# Designing a minibinder against a bacterial NlpC/P60 domain-containing protein

The target is a bacterial NlpC/P60 domain-containing protein.

Target sequence: MHWTGRWLLRRFPDDFDCADFVRCVLEEQFGQAIELPSARAAGVRGRDAQIAAGAGALADPVAAPREGDGVLMRAIGRQRSVGHHLGVWCEISGGPHVLHLLGVVRTPCLNSLADVGRIGLETTGVYRWR

Starting binder sequence: MDESLLFIFVLINNLKNAYDGDKEDLKKMLEVIIELILDYLKFKNDKALYMFVKSKLLEILESFKKSGDPEELFKRLDQFYQEVEKFKKENQ

Predicted structure:
Amino acid sequence: MHWTGRWLLRRFPDDFDCADFVRCVLEEQFGQAIELPSARAAGVRGRDAQIAAGAGALADPVAAPREGDGVLMRAIGRQRSVGHHLGVWCEISGGPHVLHLLGVVRTPCLNSLADVGRIGLETTGVYRWR
Amino acid sequence: MDESLLFIFVLINNLKNAYDGDKEDLKKMLEVIIELILDYLKFKNDKALYMFVKSKLLEILESFKKSGDPEELFKRLDQFYQEVEKFKKENQ
Repeated sequence: MHWTGRWLLRRFPDDFDCADFVRCVLEEQFGQAIELPSARAAGVRGRDAQIAAGAGALADPVAAPREGDGVLMRAIGRQRSVGHHLGVWCEISGGPHVLHLLGVVRTPCLNSLADVGRIGLETTGVYRWR
Repeated sequence: MDESLLFIFVLINNLKNAYDGDKEDLKKMLEVIIELILDYLKFKNDKALYMFVKSKLLEILESFKKSGDPEELFKRLDQFYQEVEKFKKENQ
């Protein structure tokens, strides 16, 4: 079983956001302690600013992604939101995937990067944690 | 996308990605998936959708218990998703 399997059927609390989930995955799966604050602690605007400006402080953009890299996404459809969403790059049979937690779904999502549009997201970048 | 459809889609997709060839594990995961979907729909208090989904998922579970065929299970789950999508459109 790919390591993502142990995540896919877990349930998470309603107040657990995408950043909390990524931090958990990085700590438990990769042994990386990243100071990625929750959206509630920083607010939506604060988290967006931290991700955008803090990509230089927490991670560097990469052209060749690898397992565990951060995947930055945004919602499709400007009328709903332009907020950022974050996941973890996964190398699975059939191509690259992203493991992430959507706010309305209490169980992790595993989507091919070719197919994230089906759940209303588009990829905007991939980042390597420092 | 509608929240209930998104939730169901995510869990079906997770089951497919978590399956690694162990059919007994797949059956156990399917039982977990069904519980998660039904708990979610009960929480959303959508009684008509809950009853429709419960009926279909229990049929799928019983069919898989008899056949043990993962490919047929995934095909039936994909068809189930489309039926839920249609049900929601027709009952809005």

All structures and binding effects described here are computed rather than measured, and they may be mistaken.

## The binder's first helix

The first variant combines Val10Tyr and Asn14Arg in helix 1. The starting design has no reliable placement on the target, so neither original residue has known contacts. Bearing these substitutions, the binder is predicted to bind less strongly. Both new side chains are bulkier, but the variant also lacks a dependable pose, and neither change can be singled out. The starting design remains the incumbent, the best design so far.

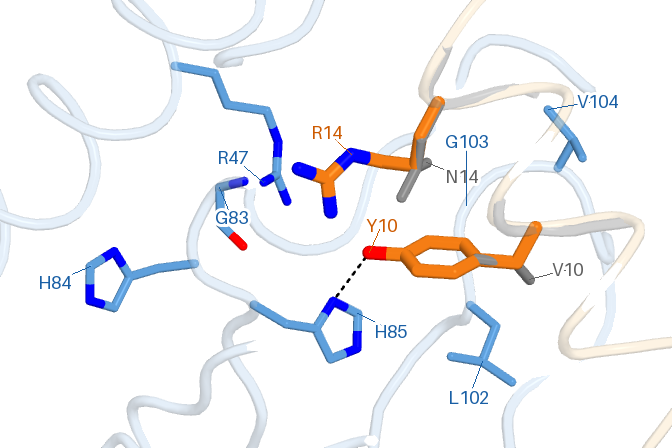
Val10Tyr and Asn14Arg near target Arg47, His84, His85 and Leu102, with the old binder overlaid on the new pose, old side chains in gray, new ones in orange and target residues in blue. Throughout, dashed lines are the polar contacts of just the one model drawn; a bond that most other predictions lack is treated as absent in the text.

Asn13Trp replaces a small polar residue of helix 1, also without known contacts, with a large aromatic one. From what the model says, it likely diminishes binding. The pose stays uncertain, leaving no contacts to explain the decline, and the change is dropped.

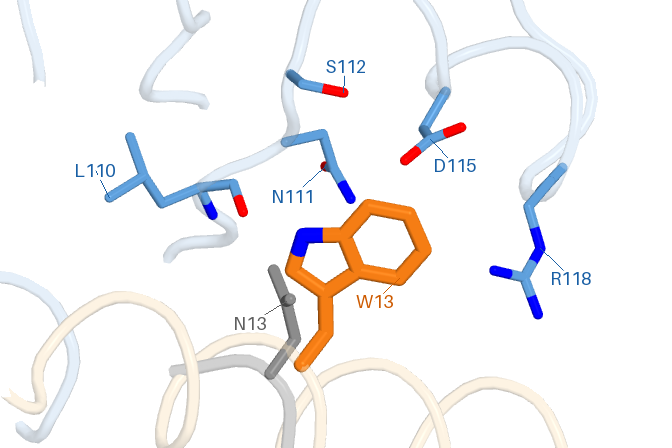
Asn13Trp with target Leu110, Asn111, Ser112, Asp115 and Arg118.

Phe9Asp puts a negative charge on the same helix, in place of a ring with no established partner. It is expected to leave affinity about where it was. Asp9 forms a salt bridge with target Arg118, but this brings no clear advantage and the incumbent stays.

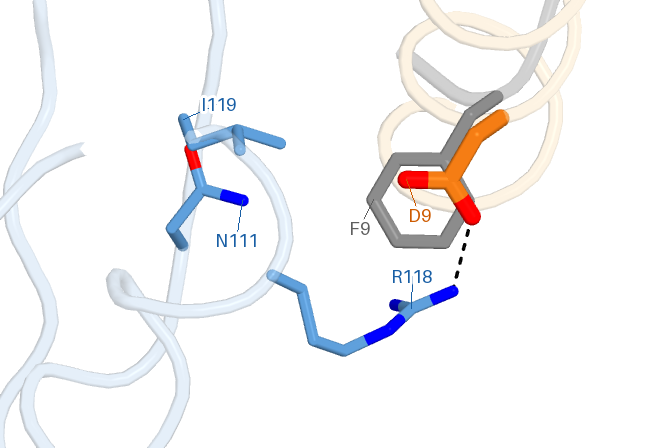
Phe9Asp with target Asn111, Arg118 and Ile119.

## Helix 2 at position 36

Leu36Lys exchanges a hydrophobic residue of helix 2, whose contacts are likewise unknown, for a long, positively charged one. Once it is introduced, the predicted interaction strengthens greatly. The binder now has a well-defined pose, in which Lys36 hydrogen-bonds to the backbone of target Leu8 and Leu9 and packs against target Leu9 and Arg11.

These leucines lie at the end of a short target helix, where backbone carbonyls often lack partners. Lysine probably suits the spot because its amino group can donate hydrogen bonds while its hydrocarbon stem lies against neighboring side chains. Leucine offers only the packing. This variant becomes the incumbent.

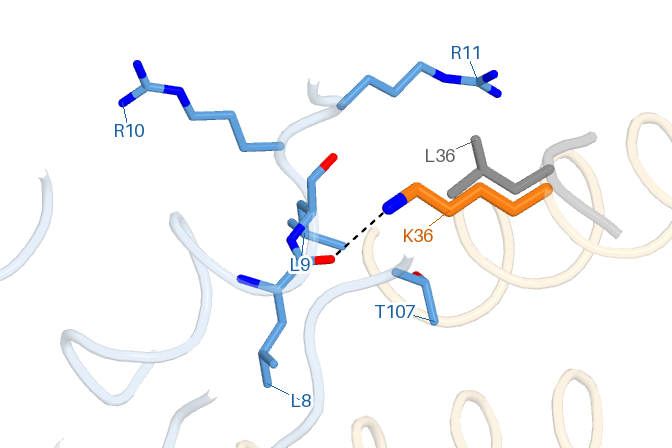
Leu36Lys with target Leu8, Leu9, Arg10, Arg11 and Thr107.

## The start of helix 1

Leu6Gln and Phe7Leu are made together. In the incumbent, Leu6 rests against target Leu102, Val105 and Ile119, and Phe7 against target Val105 and Thr107. The prediction places the pair far below the incumbent, and the binder no longer settles into a reliable pose. A polar amide at position 6 and a smaller side chain at position 7 plausibly cover this largely hydrophobic patch less well, though their effects cannot be separated. Neither is kept.

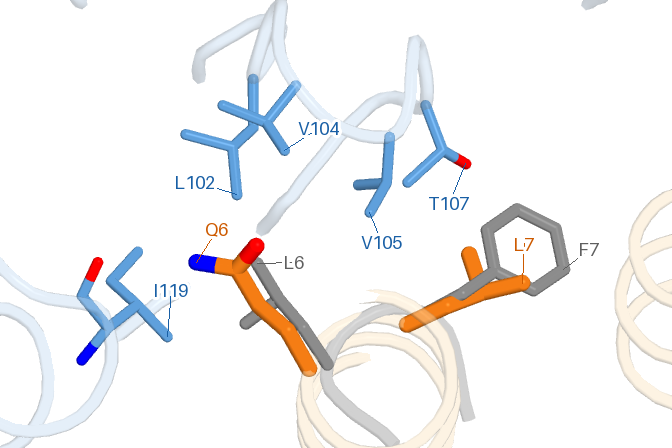
Leu6Gln and Phe7Leu with target Leu102, Val104, Val105, Thr107 and Ile119.

Phe9Glu replaces a ring that, in the incumbent, lies against target Arg118 and Ile119. Under this change, predicted affinity goes down sharply. Glu9 makes a salt bridge with Arg118 but gives up the packing. On helix 2, Lys36 also loses its hydrogen bond to target Leu9 and its contact with target Arg11. The binder may be shifting as a whole to accommodate the new pairing. Phe9 stays.

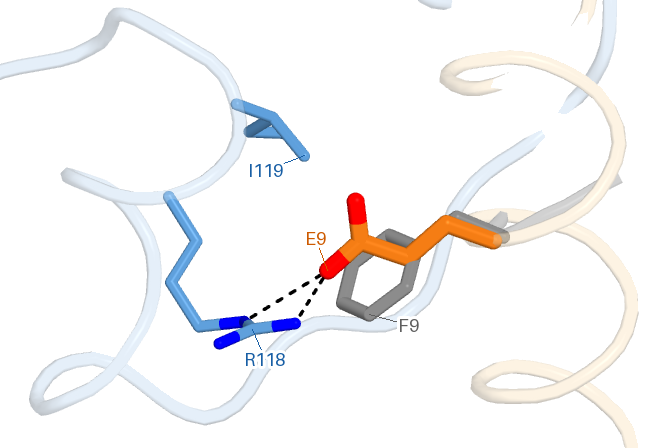
Phe9Glu with target Arg118 and Ile119.

## Helix 2 beside target Leu9 and Arg11

Lys36Ile swaps the lysine that bonds to the backbone of target Leu8 and Leu9, and packs against Leu9 and Arg11, for a branched hydrocarbon. Bearing this substitution, the binder is predicted to bind much less strongly. Ile36 only grazes Arg11, and binder Asp25 loses its hydrogen bond to the backbone of target Met1. Like the original leucine, isoleucine has no side-chain donor, which suggests that hydrophobic bulk is not enough here. The change is discarded.

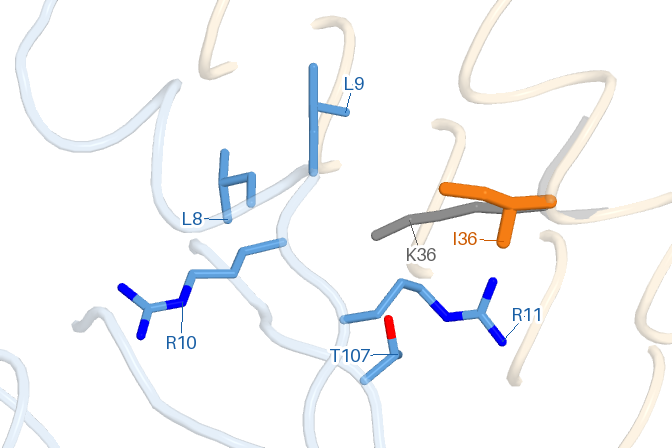
Lys36Ile with target Leu8, Leu9, Arg10, Arg11 and Thr107.

Glu35Lys reverses the charge of the adjacent binder residue, which just brushes target Arg11. From what the model says, it likely has little effect on binding. Lys35 has no persistent target contact, while Arg11 loses both its packing with binder Lys36 and its salt bridge with binder Asp39. Those contacts therefore appear dispensable, at least in this setting. The incumbent keeps Glu35.

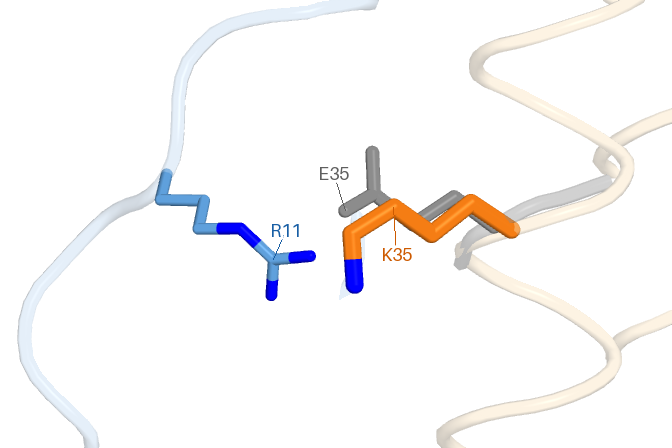
Glu35Lys with target Arg11.

Lys36Ala trims to a methyl group the side chain that reaches target Leu8, Leu9 and Arg11. It is expected to lower affinity substantially. The pose becomes uncertain, as it was with Leu36. Leucine, isoleucine and alanine all fare far worse than lysine, which points to its reach and its hydrogen bonds to the target backbone as the likely advantage. Lys36 is retained.

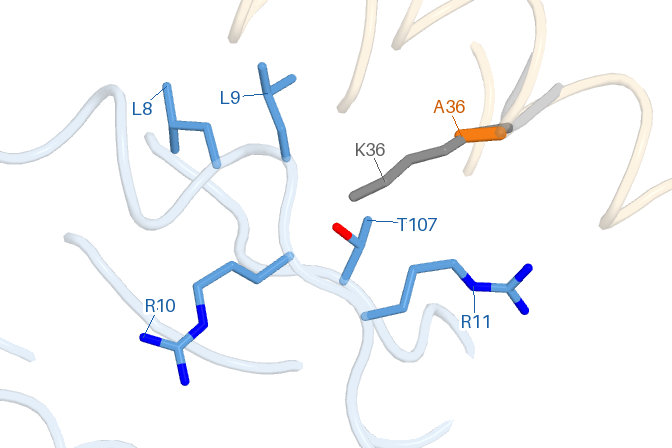
Lys36Ala with target Leu8, Leu9, Arg10, Arg11 and Thr107.

## Helix 1 along the target's strands and Arg118

Leu6Ile substitutes an isomer for the leucine nestled among target Leu102, Val105 and Ile119. Once it is introduced, the modelled interaction weakens markedly. Ile6 retains only Ile119, and binder Lys36 loses its hydrogen bond to target Leu9 and its packing with Arg11. Isoleucine is just as hydrophobic as leucine but branches closer to the backbone, so the patch seems to select for shape as well. Leu6 stays.

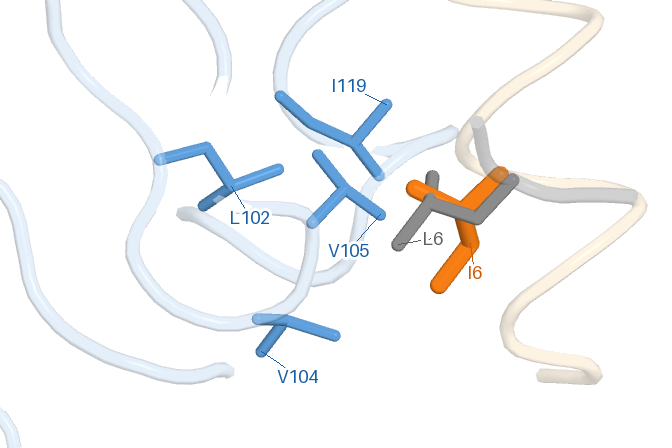
Leu6Ile with target Leu102, Val104, Val105 and Ile119.

Asn14Leu removes an amide that hydrogen-bonds to the backbone of target Pro108 and Leu110 and packs against target Leu8 and Cys109. The prediction places this variant far below the incumbent, with no trustworthy pose. An asparagine amide can both donate and accept hydrogen bonds, a good match for the exposed edge of a strand. Leucine is similar in size but can do neither, which probably accounts for the loss. It is not adopted.

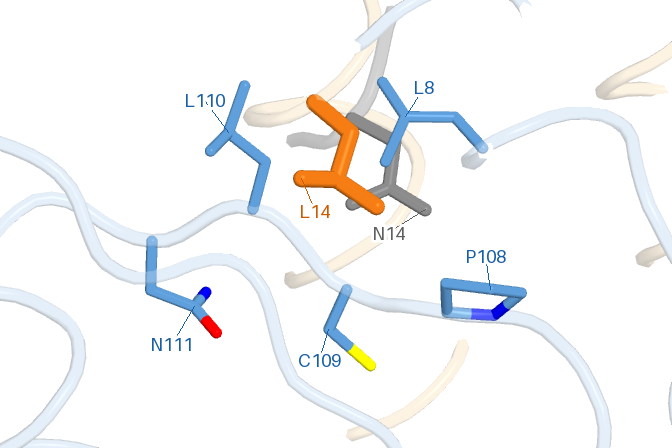
Asn14Leu with target Leu8, Pro108, Cys109, Leu110 and Asn111.

Asn14Val replaces the same strand-bonding asparagine with a shorter, branched side chain. Under this change, predicted affinity goes down steeply, and the pose is again uncertain. Since a smaller hydrocarbon is no remedy, the missing amide is a likelier cause than crowding. Asn14 remains.

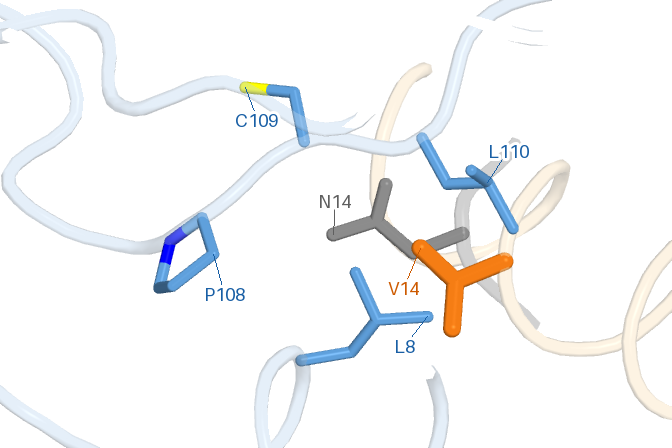
Asn14Val with target Leu8, Pro108, Cys109 and Leu110.

Phe9Asp is now made in the Lys36 incumbent, where the ring packs against target Arg118 and Ile119. Bearing this substitution, the binder is predicted to bind with roughly unchanged strength. Asp9 again forms a salt bridge with Arg118, and binder Lys36 loses its hydrogen bond to target Leu9.

The ring is thus not indispensable, and its removal cannot alone explain the result with glutamate. The shorter aspartate may reach Arg118 with less disturbance, but the contacts do not fully account for so large a difference between the acids. With no gain, Phe9 is kept.

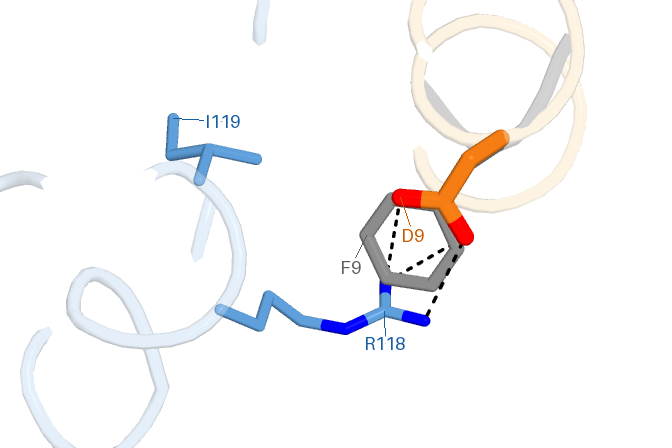
Phe9Asp in the Lys36 binder, with target Arg118 and Ile119.

## The target's N-terminus

Met29Phe stiffens and enlarges a helix 2 side chain that packs against target Met1 and Leu9. It is expected to raise affinity. Phe29 keeps these contacts and also reaches target Leu8, while binder Ala18 gains a backbone-to-backbone hydrogen bond with target His2. The broad ring probably fills this hydrophobic space more completely and may help seat the target's N-terminus. This variant, with Phe29 and Lys36, becomes the incumbent.

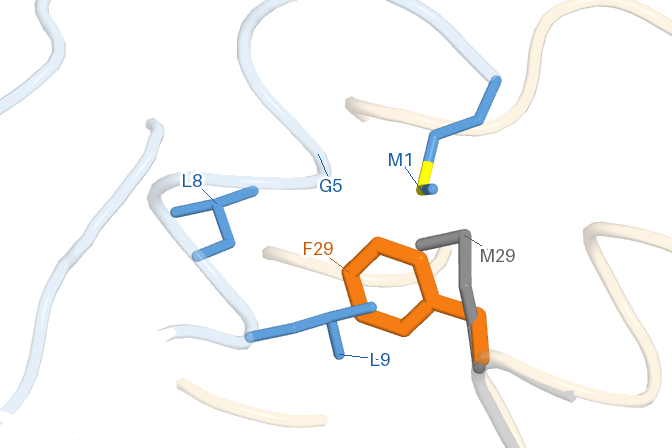
Met29Phe with target Met1, Gly5, Leu8 and Leu9.

## The middle of helix 1

Leu11Gln and Asn13Gln are introduced together. Binder Leu11 makes only glancing contact with target Thr107, while Asn13 hydrogen-bonds to the backbone of target Leu110. Once the pair is introduced, the predicted interaction strengthens. Gln11 hydrogen-bonds to Thr107, whereas Gln13 gives up the backbone bond and only skims Leu110 and Asn111. Elsewhere, binder Glu3 gains packing against target Val104, and Lys36 loses its hydrogen bond to target Leu9.

Giving the threonine a polar partner is a plausible source of the gain, but no variant tests either change alone. Both are carried into the new incumbent.

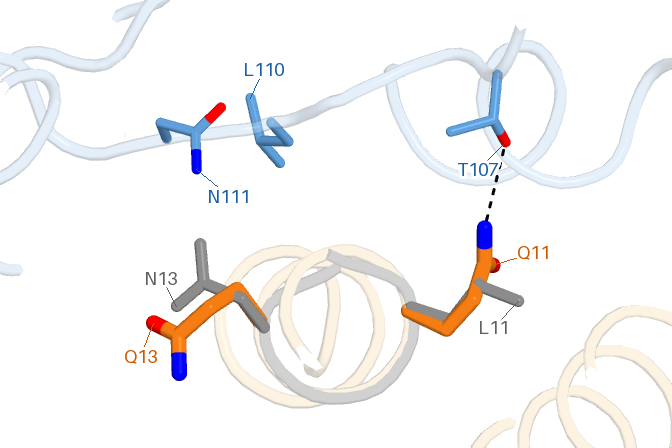
Leu11Gln and Asn13Gln with target Thr107, Leu110 and Asn111.

## Helix 2 and the loop beyond it

Asn45Lys adds a positive charge in a binder loop, at a residue with no lasting target contact. The prediction places it about level with the incumbent. Lys45 does not engage the target either, which is presumably why it matters so little. The change is not kept.

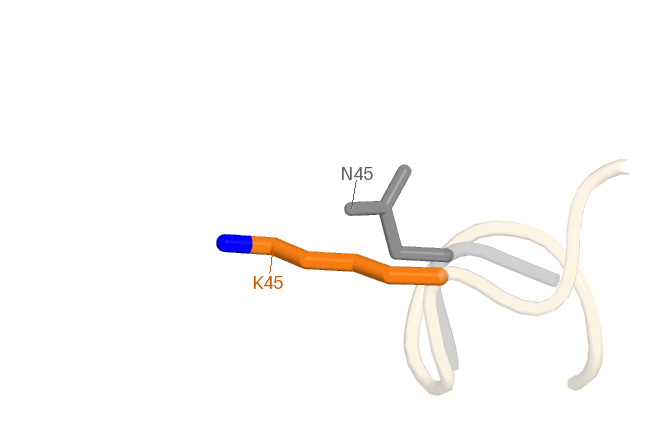
Asn45Lys, with no target residue near enough to be drawn.

Asp25Glu and Asp39Glu each lengthen an acidic side chain on helix 2. Asp25 packs against target Met1 and hydrogen-bonds to its backbone, and Asp39 forms a salt bridge with target Arg11. Under these changes, predicted affinity holds roughly steady. The glutamates reproduce the same contacts, suggesting that these target loop residues can accommodate either length. The incumbent keeps its aspartates.

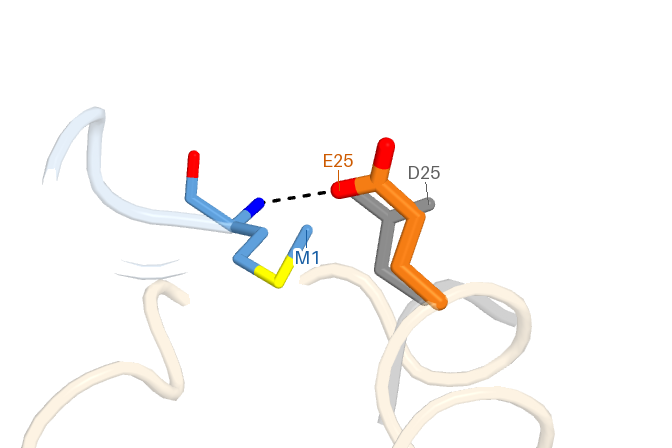
Asp25Glu with target Met1.

Val32Glu places a charged residue where a helix 2 valine packs against target Leu9. Bearing this substitution, the binder is predicted to bind about as strongly as before. Glu32 still packs against Leu9, probably through the hydrocarbon part of its side chain. Binder Phe29 gains contact with target Gly5 while Lys36 loses its packing with Leu9, and these shifts may offset each other. Val32 stays.

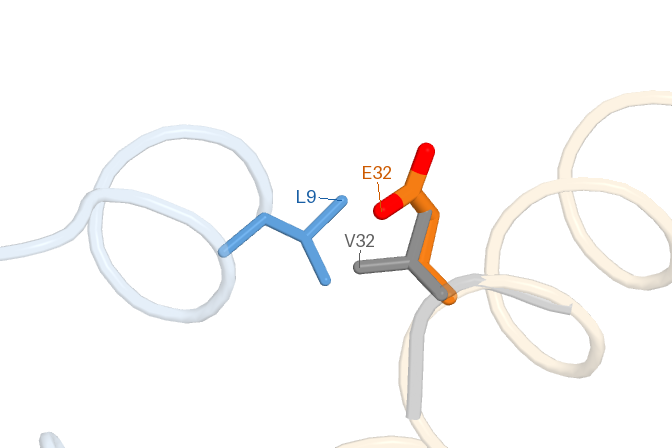
Val32Glu with target Leu9.

## The assembled interface

The best design overall carries Leu11Gln, Asn13Gln, Met29Phe and Leu36Lys. It is predicted to bind far better than the starting design, and its interface is modelled with confidence.

Final binder sequence: MDESLLFIFVQIQNLKNAYDGDKEDLKKFLEVIIEKILDYLKFKNDKALYMFVKSKLLEILESFKKSGDPEELFKRLDQFYQEVEKFKKENQ

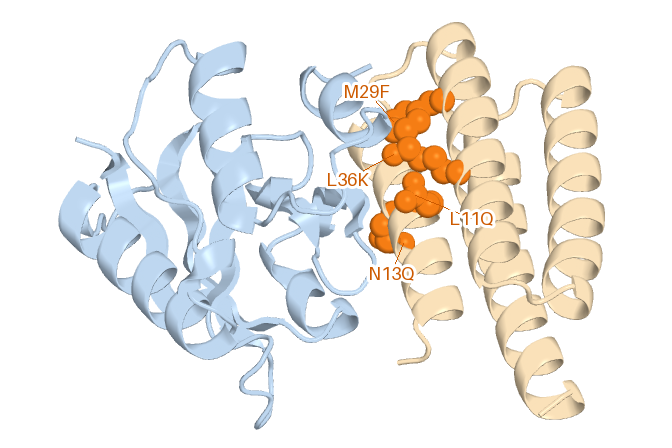
The whole final complex, with the target in pale blue, the binder in pale orange and the side chains that differ from the start as orange spheres.

## What this target wants from a binder

The predictions favor polar side chains that can meet the target's exposed backbone. On binder helix 2, position 36 calls for a long hydrogen-bond donor, with lysine reaching the backbone of target Leu8. On helix 1, position 14 calls for an amide, with asparagine bonding to target Pro108 and Leu110. Binder Asn17 also bonds to Leu110, and binder Ala18, Asp20 and Asp25 hold the backbone of the target's N-terminus, though these contacts are not tested individually.

They also favor hydrophobic side chains of the appropriate shape: leucine at binder position 6, against target Leu102, Val105 and Ile119, and phenylalanine at position 29, against target Met1, Leu8 and Leu9. Binder Phe7 and Val10 add packing, and glutamines at 11 and 13 are favored as a pair, with Gln11 bonding to target Thr107.

The modelled interface is more tolerant at binder positions 32, 35 and 45, and accepts glutamates at 25 and 39 together. The predictions argue against purely hydrocarbon side chains at 14 or 36, isoleucine at 6, the combination of Gln6 and Leu7, and glutamate at 9. A new salt bridge to target Arg118 brings no predicted gain over the phenylalanine it replaces.